Engineer: A lysine juts from a loop of this largely acidic site on a bacterial 4Fe-4S ferredoxin-type domain-containing protein.
The target sequence is: MGKVLRDYEVYLVYVDSDRCDSCEECVLMCPTDVFEMPHKAIPVRPQNCLGCLTCTALCKSDAIIITEI
The starting antibody Fv, numbered sequentially along each chain, is: VH: EVQLLESGGGLVQPGGSLRLSCAASGFTFENSRMSWVRQAPGKGLEWVSSIYADGDTIYYADSVKGRFTISRDNSKNTLYLQMNSLRAEDTAVYYCARFFYADKRSPNPDPVWGQGTTVTVSS VL: QAVLTQPASLSASPGASASLTCTLRSGISVGRNLIYWYQQKPGSPPQYLLRYFSDFAKQQGSGVPSRFSGSKDASANAGILLISGLQSEDEADYYCMIRDHGRYVFGGGTKLTVL

Predicted structure:
């Protein structure tokens, strides 16, 4: 019954802090406000992710991985 | 209202020094990434330096590295640029800029520029 | 070779459209870069216009008219600023900018004349 309990897709949002160069563009451009930035990008609201993959394409350090669960 | 106000420009001889200041208001300065950008007379924009909120992550343009030092005082909401060993090619209007501001509660996250301060290096 | 190349000047008539290009150097993909655009009038600091990554990831500057828009030409490796319905006040210098590994890089600027 697990699938019937959800009415939307769920995504795992991972940021490799060692790769992140703190450019902050993922925070600026995420349409659903997944990330915040003290020093490195942190997915503070991963439940908001829509799976658009803009952040992975934008991140030139390839620090962000989005996985559908 | 977000405001950036530069000061400290002036006329200086080659080899001299100046310290520029940028007073910031209208946002949480300690959460910002701050930059200096300059524009020589009749020329385009040239990025000079950036300093991150932590005060420790700093980048310089190759043309100024080793001569200029960017710093910030978060208790005074002020950005600084110490310019040493000045050359004629450093003559420009110097702008303070906030290109990034990640604080979600900010009323204006757009890039903001100051009015500029003029540095003239001439014998 | 400059990282960002812009034509030095461009002229267009009032009411027409102007397409300002910002070409990235070989080895730097326009598809991986958020392109920022600024307007500068004589005697004034630059003013932010917009930033564009894709049609799904773009942001118009506060108070910037909708006749300003961004796009990309992947085959030319270029960012584009489109100004439609040109007005005399659009006469200005226009700069593109990208972020490259902690550094900001500006194009050389395009002087737009509205005749």
């Amino acid at each position: 019954m697990g699938k019937v309990l959800r009415d939307y897709e769920v995504y795992l949002v991972y940021v490799d802090s060692d790769r992140c160069d703190s450019c902050e563009e993922c925070v600026l451009m995420c349409p659903t406000d997944v990330f915040e930035m003290p020093h490195k990008a942190i997915p503070v609201r991963p439940q908001n992710c829509l799976g658009c993959l803009t952040c992975t394409a934008l991140c030139k350090s390839d620090a962000i991985i989005i996985t559908e669960i | 209202e977000v405001q950036l106000l530069e000061s400290g420009g002036g006329l200086v001889q080659p080899g001299g020094s100046l310290r520029l200041s940028c007073a910031a208001s209208g946002f949480t300065f300690e959460n910002s990434r701050m930059s200096w950008v300059r524009q020589a007379p009749g020329k385009g924009l040239e990025w000079v330096s950036s300093i991150y909120a932590d005060g420790d992550t700093i980048y310089y343009a190759d043309s100024v590295k080793g001569r200029f030092t960017i710093s910030r005082d978060n208790s005074k909401n002020t950005l600084y640029l110490q310019m040493n060993s000045l050359r004629a090619e450093d003559t420009a209007v110097y702008y303070c800029a906030r290109f990034f501001y990640a604080d979600k509660r900010s009323p204006n996250p757009d890039p903001v520029w100051g009015q500029g301060t003029t540095v003239t290096v001439s014998s | 070779q400059a990282v960002l190349t812009q034509p030095a000047s461009l002229s267009a008539s009032p009411g027409a459209s102007a397409s300002l290009t910002c070409t990235l150097r070989s080895g730097i993909s326009v598809g991986r870069n958020l392109i920022y655009w600024y307007q500068q009038k004589p005697g004034s600091p630059p003013q932010y216009l917009l930033r564009y990554f894709s049609d799904f990831a773009k942001q118009q500057g506060s108070g910037v008219p909708s006749r300003f828009s961004g796009s990309k030409d992947a085959s030319a490796n270029a960012g584009i600023l489109l100004i439609s319905g040109l007005q005399s006040e659009d006469e200005a210098d226009y700069y593109c900018m990208i972020r490259d590994h902690g550094r900001y890089v500006f194009g050389g600027g395009t002087k737009l004349t509205v005749l």

Analyst: Every structure and binding outcome here is computed rather than measured.

Engineer: Light-chain R32 lies against that lysine, target K60, pairs with D62 and hydrogen-bonds to the backbone of A57 and C59. What does R32W do to complex formation?

Analyst: It is predicted to be strongly disfavoured. No reliable pose emerges, but tryptophan presumably cannot replace arginine's charge and multiple hydrogen-bond donors.

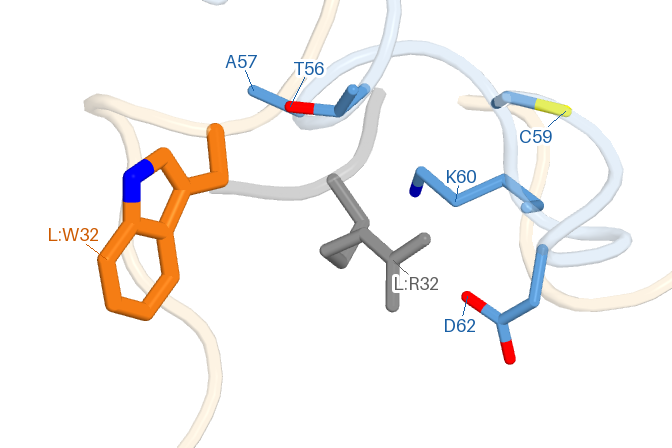
Light-chain R32W, old side chain gray and new orange, with target T56, A57, C59, K60 and D62 in blue. Dashes in these pictures mark polar contacts in a single prediction; a bond that most other predictions lack is treated as absent in the text.

Engineer: Weaker or stronger with light-chain R32M at the same spot?

Analyst: Much weaker, by prediction, with an uncertain pose. Methionine is long and flexible, which suggests that reach without the charged tip is insufficient.

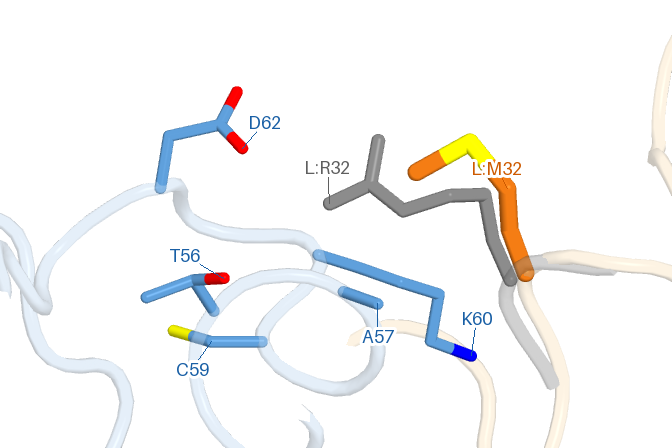
Light-chain R32M, overlaid on the earlier pose, with target T56, A57, C59, K60 and D62.

Engineer: Light-chain R51, in the framework, rests against target L28. Is R51L a gain-of-binding substitution?

Analyst: No, it is predicted to lose binding heavily. Leucine seems a natural partner for leucine, yet no trustworthy complex results, and the single contact doesn't explain why.

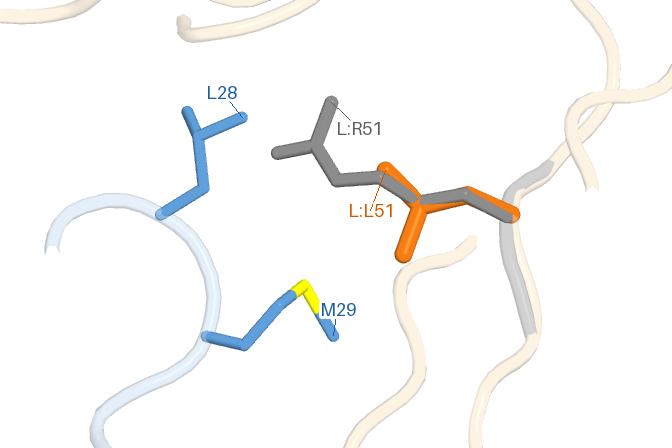
Light-chain R51L, overlaid on the earlier pose, with target L28 and M29.

Engineer: How does light-chain R51K, beside the same leucine, affect complex formation?

Analyst: It is predicted to be disfavoured, and the pose is doubtful. The loss is smaller than with leucine, so positive charge may supply part of what arginine offers.

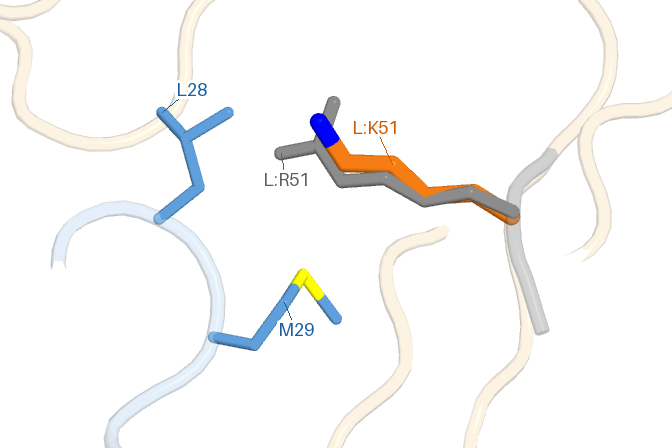
Light-chain R51K with target L28 and M29.

Engineer: Heavy-chain R33, in CDR-H1, forms a salt bridge with target E24 and hydrogen-bonds to the backbone of S22 and C23. Is R33N weaker or stronger?

Analyst: Stronger in the prediction, and it becomes the current lead. Asparagine hydrogen-bonds to target E24. Heavy-chain A102 gains packing and a backbone hydrogen bond with that glutamate, and heavy-chain F100 reaches target E25, although heavy-chain Y52 loses its bond to target S22. The shorter side chain may let CDR-H3 settle closer.

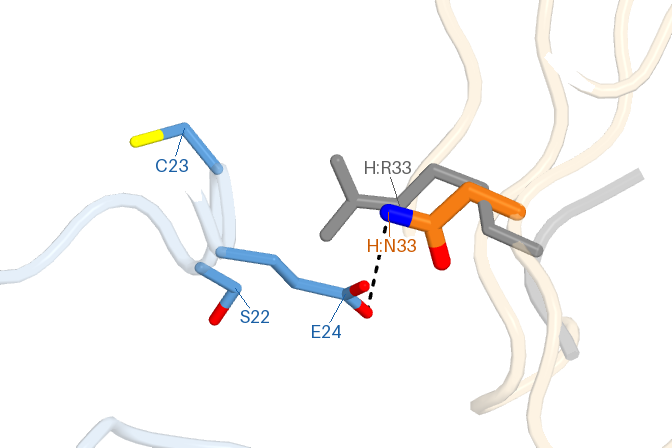
Heavy-chain R33N with target S22, C23 and E24.

Engineer: In this lead, light-chain R99 of CDR-L3 pairs with target D21, touches C23 and bonds through its own backbone to K60. Does R99I gain binding?

Analyst: No, predicted binding falls sharply. Isoleucine keeps the backbone bond and touches target E25, but the salt bridge goes, as does heavy-chain A102's hold on target E24. Losing the charge probably contributes.

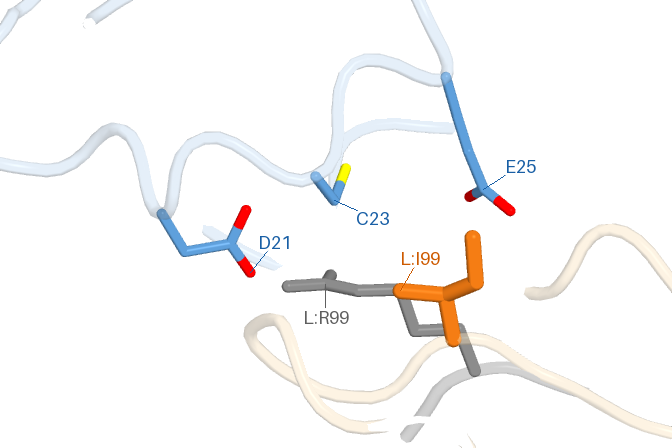
Light-chain R99I with target D21, C23 and E25.

Engineer: Light-chain R51 still meets target L28. What is expected of complex formation with R51M?

Analyst: It is expected to be strongly disfavoured, with no dependable pose. A long neutral side chain apparently cannot stand in for arginine.

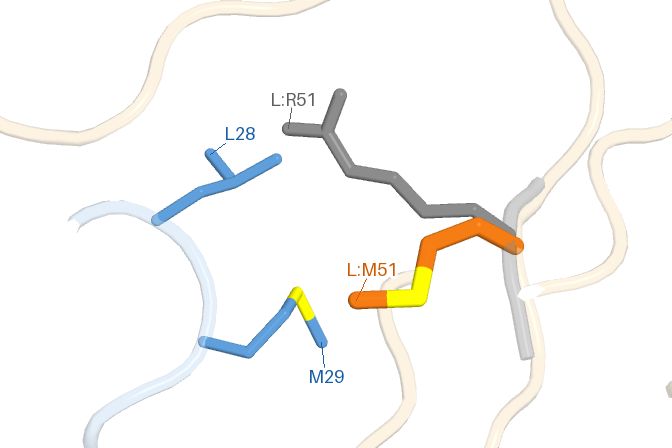
Light-chain R51M, overlaid on the earlier pose, with target L28 and M29.

Engineer: And light-chain R51D at that position, weaker or stronger?

Analyst: Far weaker, as modelled. The binder sits differently, and aspartate finds no lasting target contact. A short acid may suit this acidic site poorly.

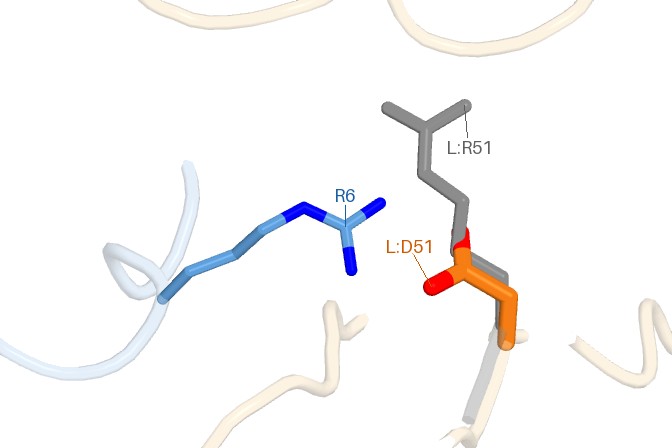
Light-chain R51D with target R6, the old binder overlaid on the new pose.

Engineer: Heavy-chain R105, in CDR-H3, has no consistent target contact. Does R105S count as a gain?

Analyst: No, predicted binding is about the same, so the current lead stays. Serine finds no partner either, which likely explains the tolerance. Light-chain R32 loses a hydrogen bond that it makes to the target's T56 backbone in the lead, at no evident cost.

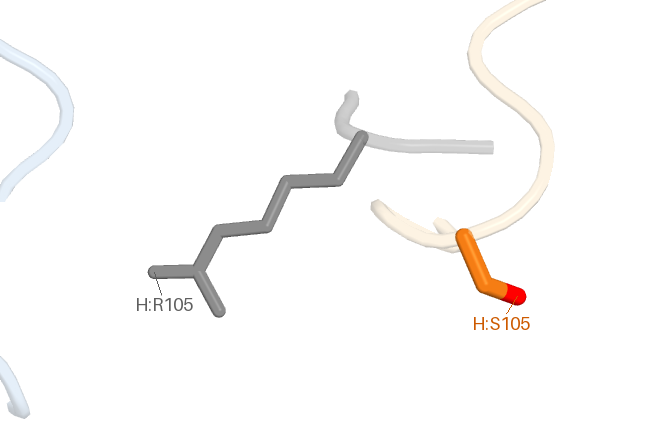
Heavy-chain R105S, the old binder overlaid on the new pose, with no target residue near enough to draw.

Engineer: Light-chain A57, in CDR-L2, touches target M29. How does complex formation respond to A57F?

Analyst: It is computed to be heavily disfavoured. The ring may be too large for the space, though there is no credible pose to confirm that.

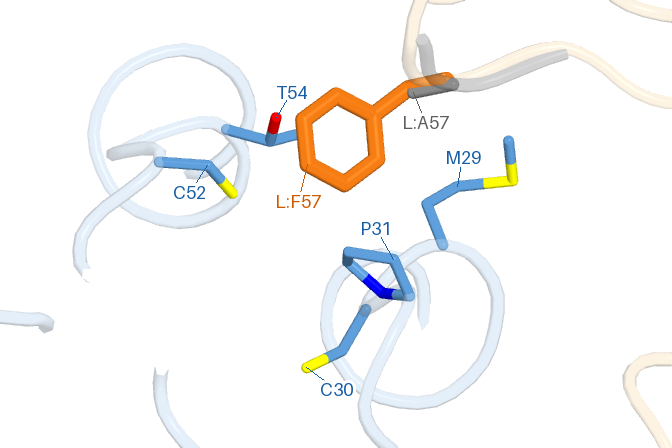
Light-chain A57F, overlaid on the earlier pose, with target M29, C30, P31, C52 and T54.

Engineer: Light-chain N33, in CDR-L1, lies against target K60 and hydrogen-bonds to it. Weaker or stronger with N33Y?

Analyst: Weaker, by prediction. Tyrosine keeps the packing but drops the hydrogen bond. Light-chain R99 also loses its backbone bond to that lysine, while light-chain R32 gains one. The compact amide seems better placed for this network.

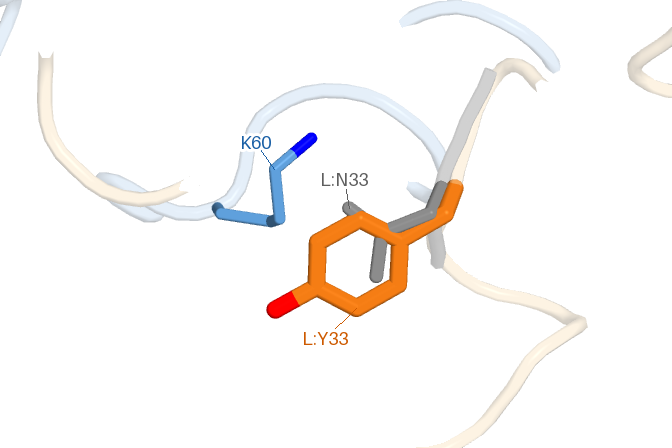
Light-chain N33Y with target K60.

Engineer: Its neighbour, light-chain L34, nestles against target E25 and M29. Is L34Y a gain-of-binding variant?

Analyst: No, a large loss is predicted, and the pose is unresolved. Tyrosine is plausibly too bulky against this helix.

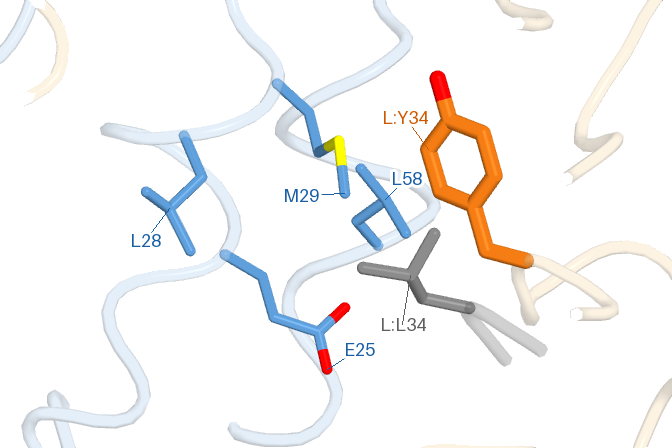
Light-chain L34Y with target E25, L28, M29 and L58.

Engineer: Heavy-chain A102, in CDR-H3, touches target E24 and V27, with a backbone hydrogen bond to the former. What does A102D mean for complex formation?

Analyst: It is predicted to be disfavoured. Aspartate gives up those contacts and only grazes target E36 and M37. Heavy-chain D54 gains a hydrogen bond to target H39, while light-chain R32 loses its bond to target T56. Repulsion from target E24 probably displaces the loop.

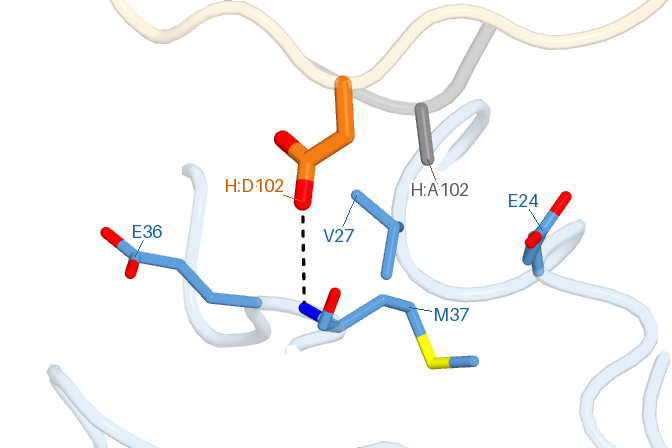
Heavy-chain A102D with target E24, V27, E36 and M37.

Engineer: In the same loop, heavy-chain F100 leans on target E25 and L28. Is F100I weaker or stronger?

Analyst: Much stronger, as predicted, and it joins heavy-chain R33N in the current lead. Isoleucine keeps both contacts and adds target E24. Heavy-chain K104 now meets target E36, heavy-chain P109 meets target L28, and light-chain Y36 hydrogen-bonds to target E25. The smaller, branched side chain likely lets both chains fit more closely.

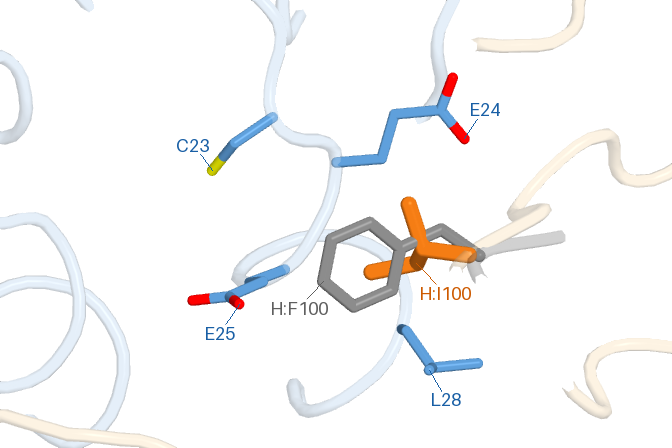
Heavy-chain F100I with target C23, E24, E25 and L28.

Engineer: Light-chain F53, in CDR-L2, covers target T54, A57 and L58. Does F53E gain binding?

Analyst: No, modelled binding drops steeply, without a convincing pose. A charge is probably costly to bury on this mostly nonpolar helical patch.

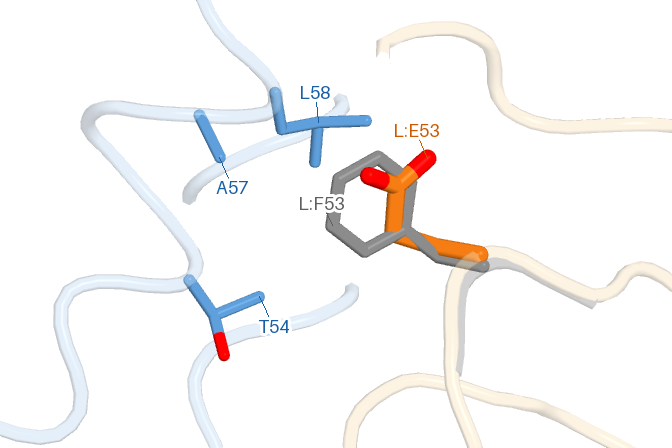
Light-chain F53E, overlaid on the earlier pose, with target T54, A57 and L58.

Engineer: Light-chain R99 still engages target D21, C23 and K60. How does complex formation fare with R99Q?

Analyst: It is predicted to be disfavoured. Glutamine retains the target C23 and K60 contacts but lacks the salt bridge, again suggesting that charge matters. Heavy-chain Y52 picks up target C23, but heavy-chain I100 and P109 leave target L28, and light-chain A57 leaves target M29.

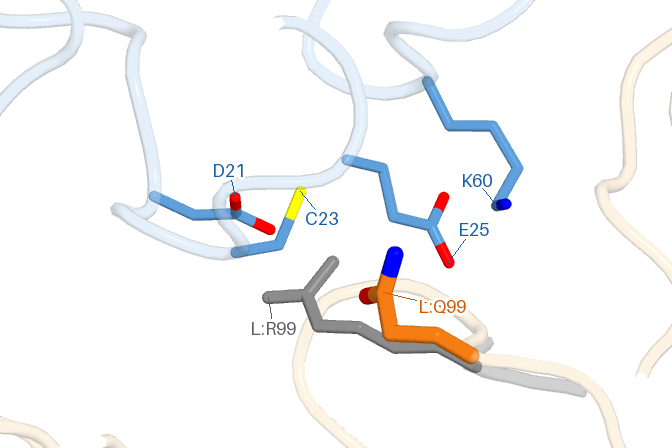
Light-chain R99Q with target D21, C23, E25 and K60.

Engineer: In the current lead, light-chain R32 holds target K60, D62 and the backbone of T56, A57 and C59. Weaker or stronger with R32W in this round?

Analyst: Weaker, by prediction. Tryptophan merely brushes target A57, L58 and K60, and light-chain N33 stops packing against the lysine. The missing salt bridge and hydrogen bonds are the likely cause.

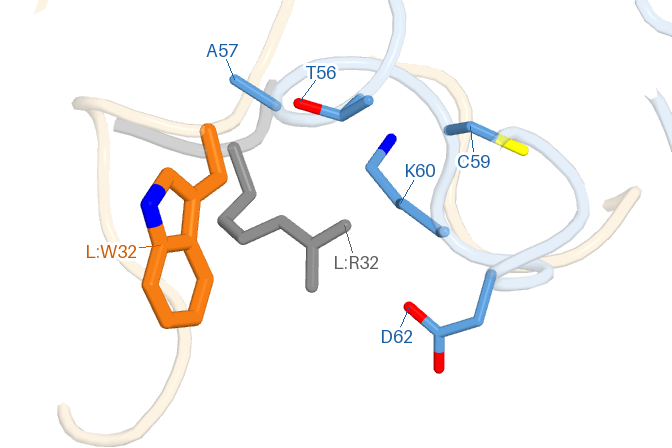
Light-chain R32W with target T56, A57, C59, K60 and D62.

Engineer: Which design ranks highest overall?

Analyst: Heavy-chain R33N/F100I, which has a confidently modelled interface and is predicted to bind far better than the start. Its sequence is: VH: EVQLLESGGGLVQPGGSLRLSCAASGFTFENSNMSWVRQAPGKGLEWVSSIYADGDTIYYADSVKGRFTISRDNSKNTLYLQMNSLRAEDTAVYYCARFIYADKRSPNPDPVWGQGTTVTVSS VL: QAVLTQPASLSASPGASASLTCTLRSGISVGRNLIYWYQQKPGSPPQYLLRYFSDFAKQQGSGVPSRFSGSKDASANAGILLISGLQSEDEADYYCMIRDHGRYVFGGGTKLTVL

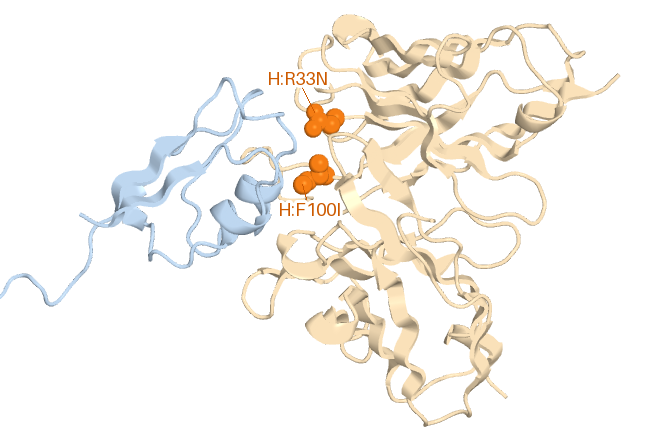
The whole final complex, target pale blue and binder pale orange, with the heavy-chain R33N/F100I side chains as orange spheres.

Engineer: What does this target want from a binder?

Analyst: The predictions favour light-chain arginines at 32 and 99, pairing with target D62 and D21, and a small amide at light-chain 33 for target K60. They also favour arginine at light-chain 51, for reasons its contacts leave unclear. Against the target's helices they prefer nonpolar side chains of fitting size: light-chain L34, F53 and A57.

On the heavy chain they favour compact residues around target S22 to L28: N33, which in the final design bonds to the target's S22 backbone, branched I100 and small A102. They argue against removing those light-chain arginines, putting aromatic rings at light-chain 33, 34 or 57, and placing acids at light-chain 51, light-chain 53 or heavy-chain 102.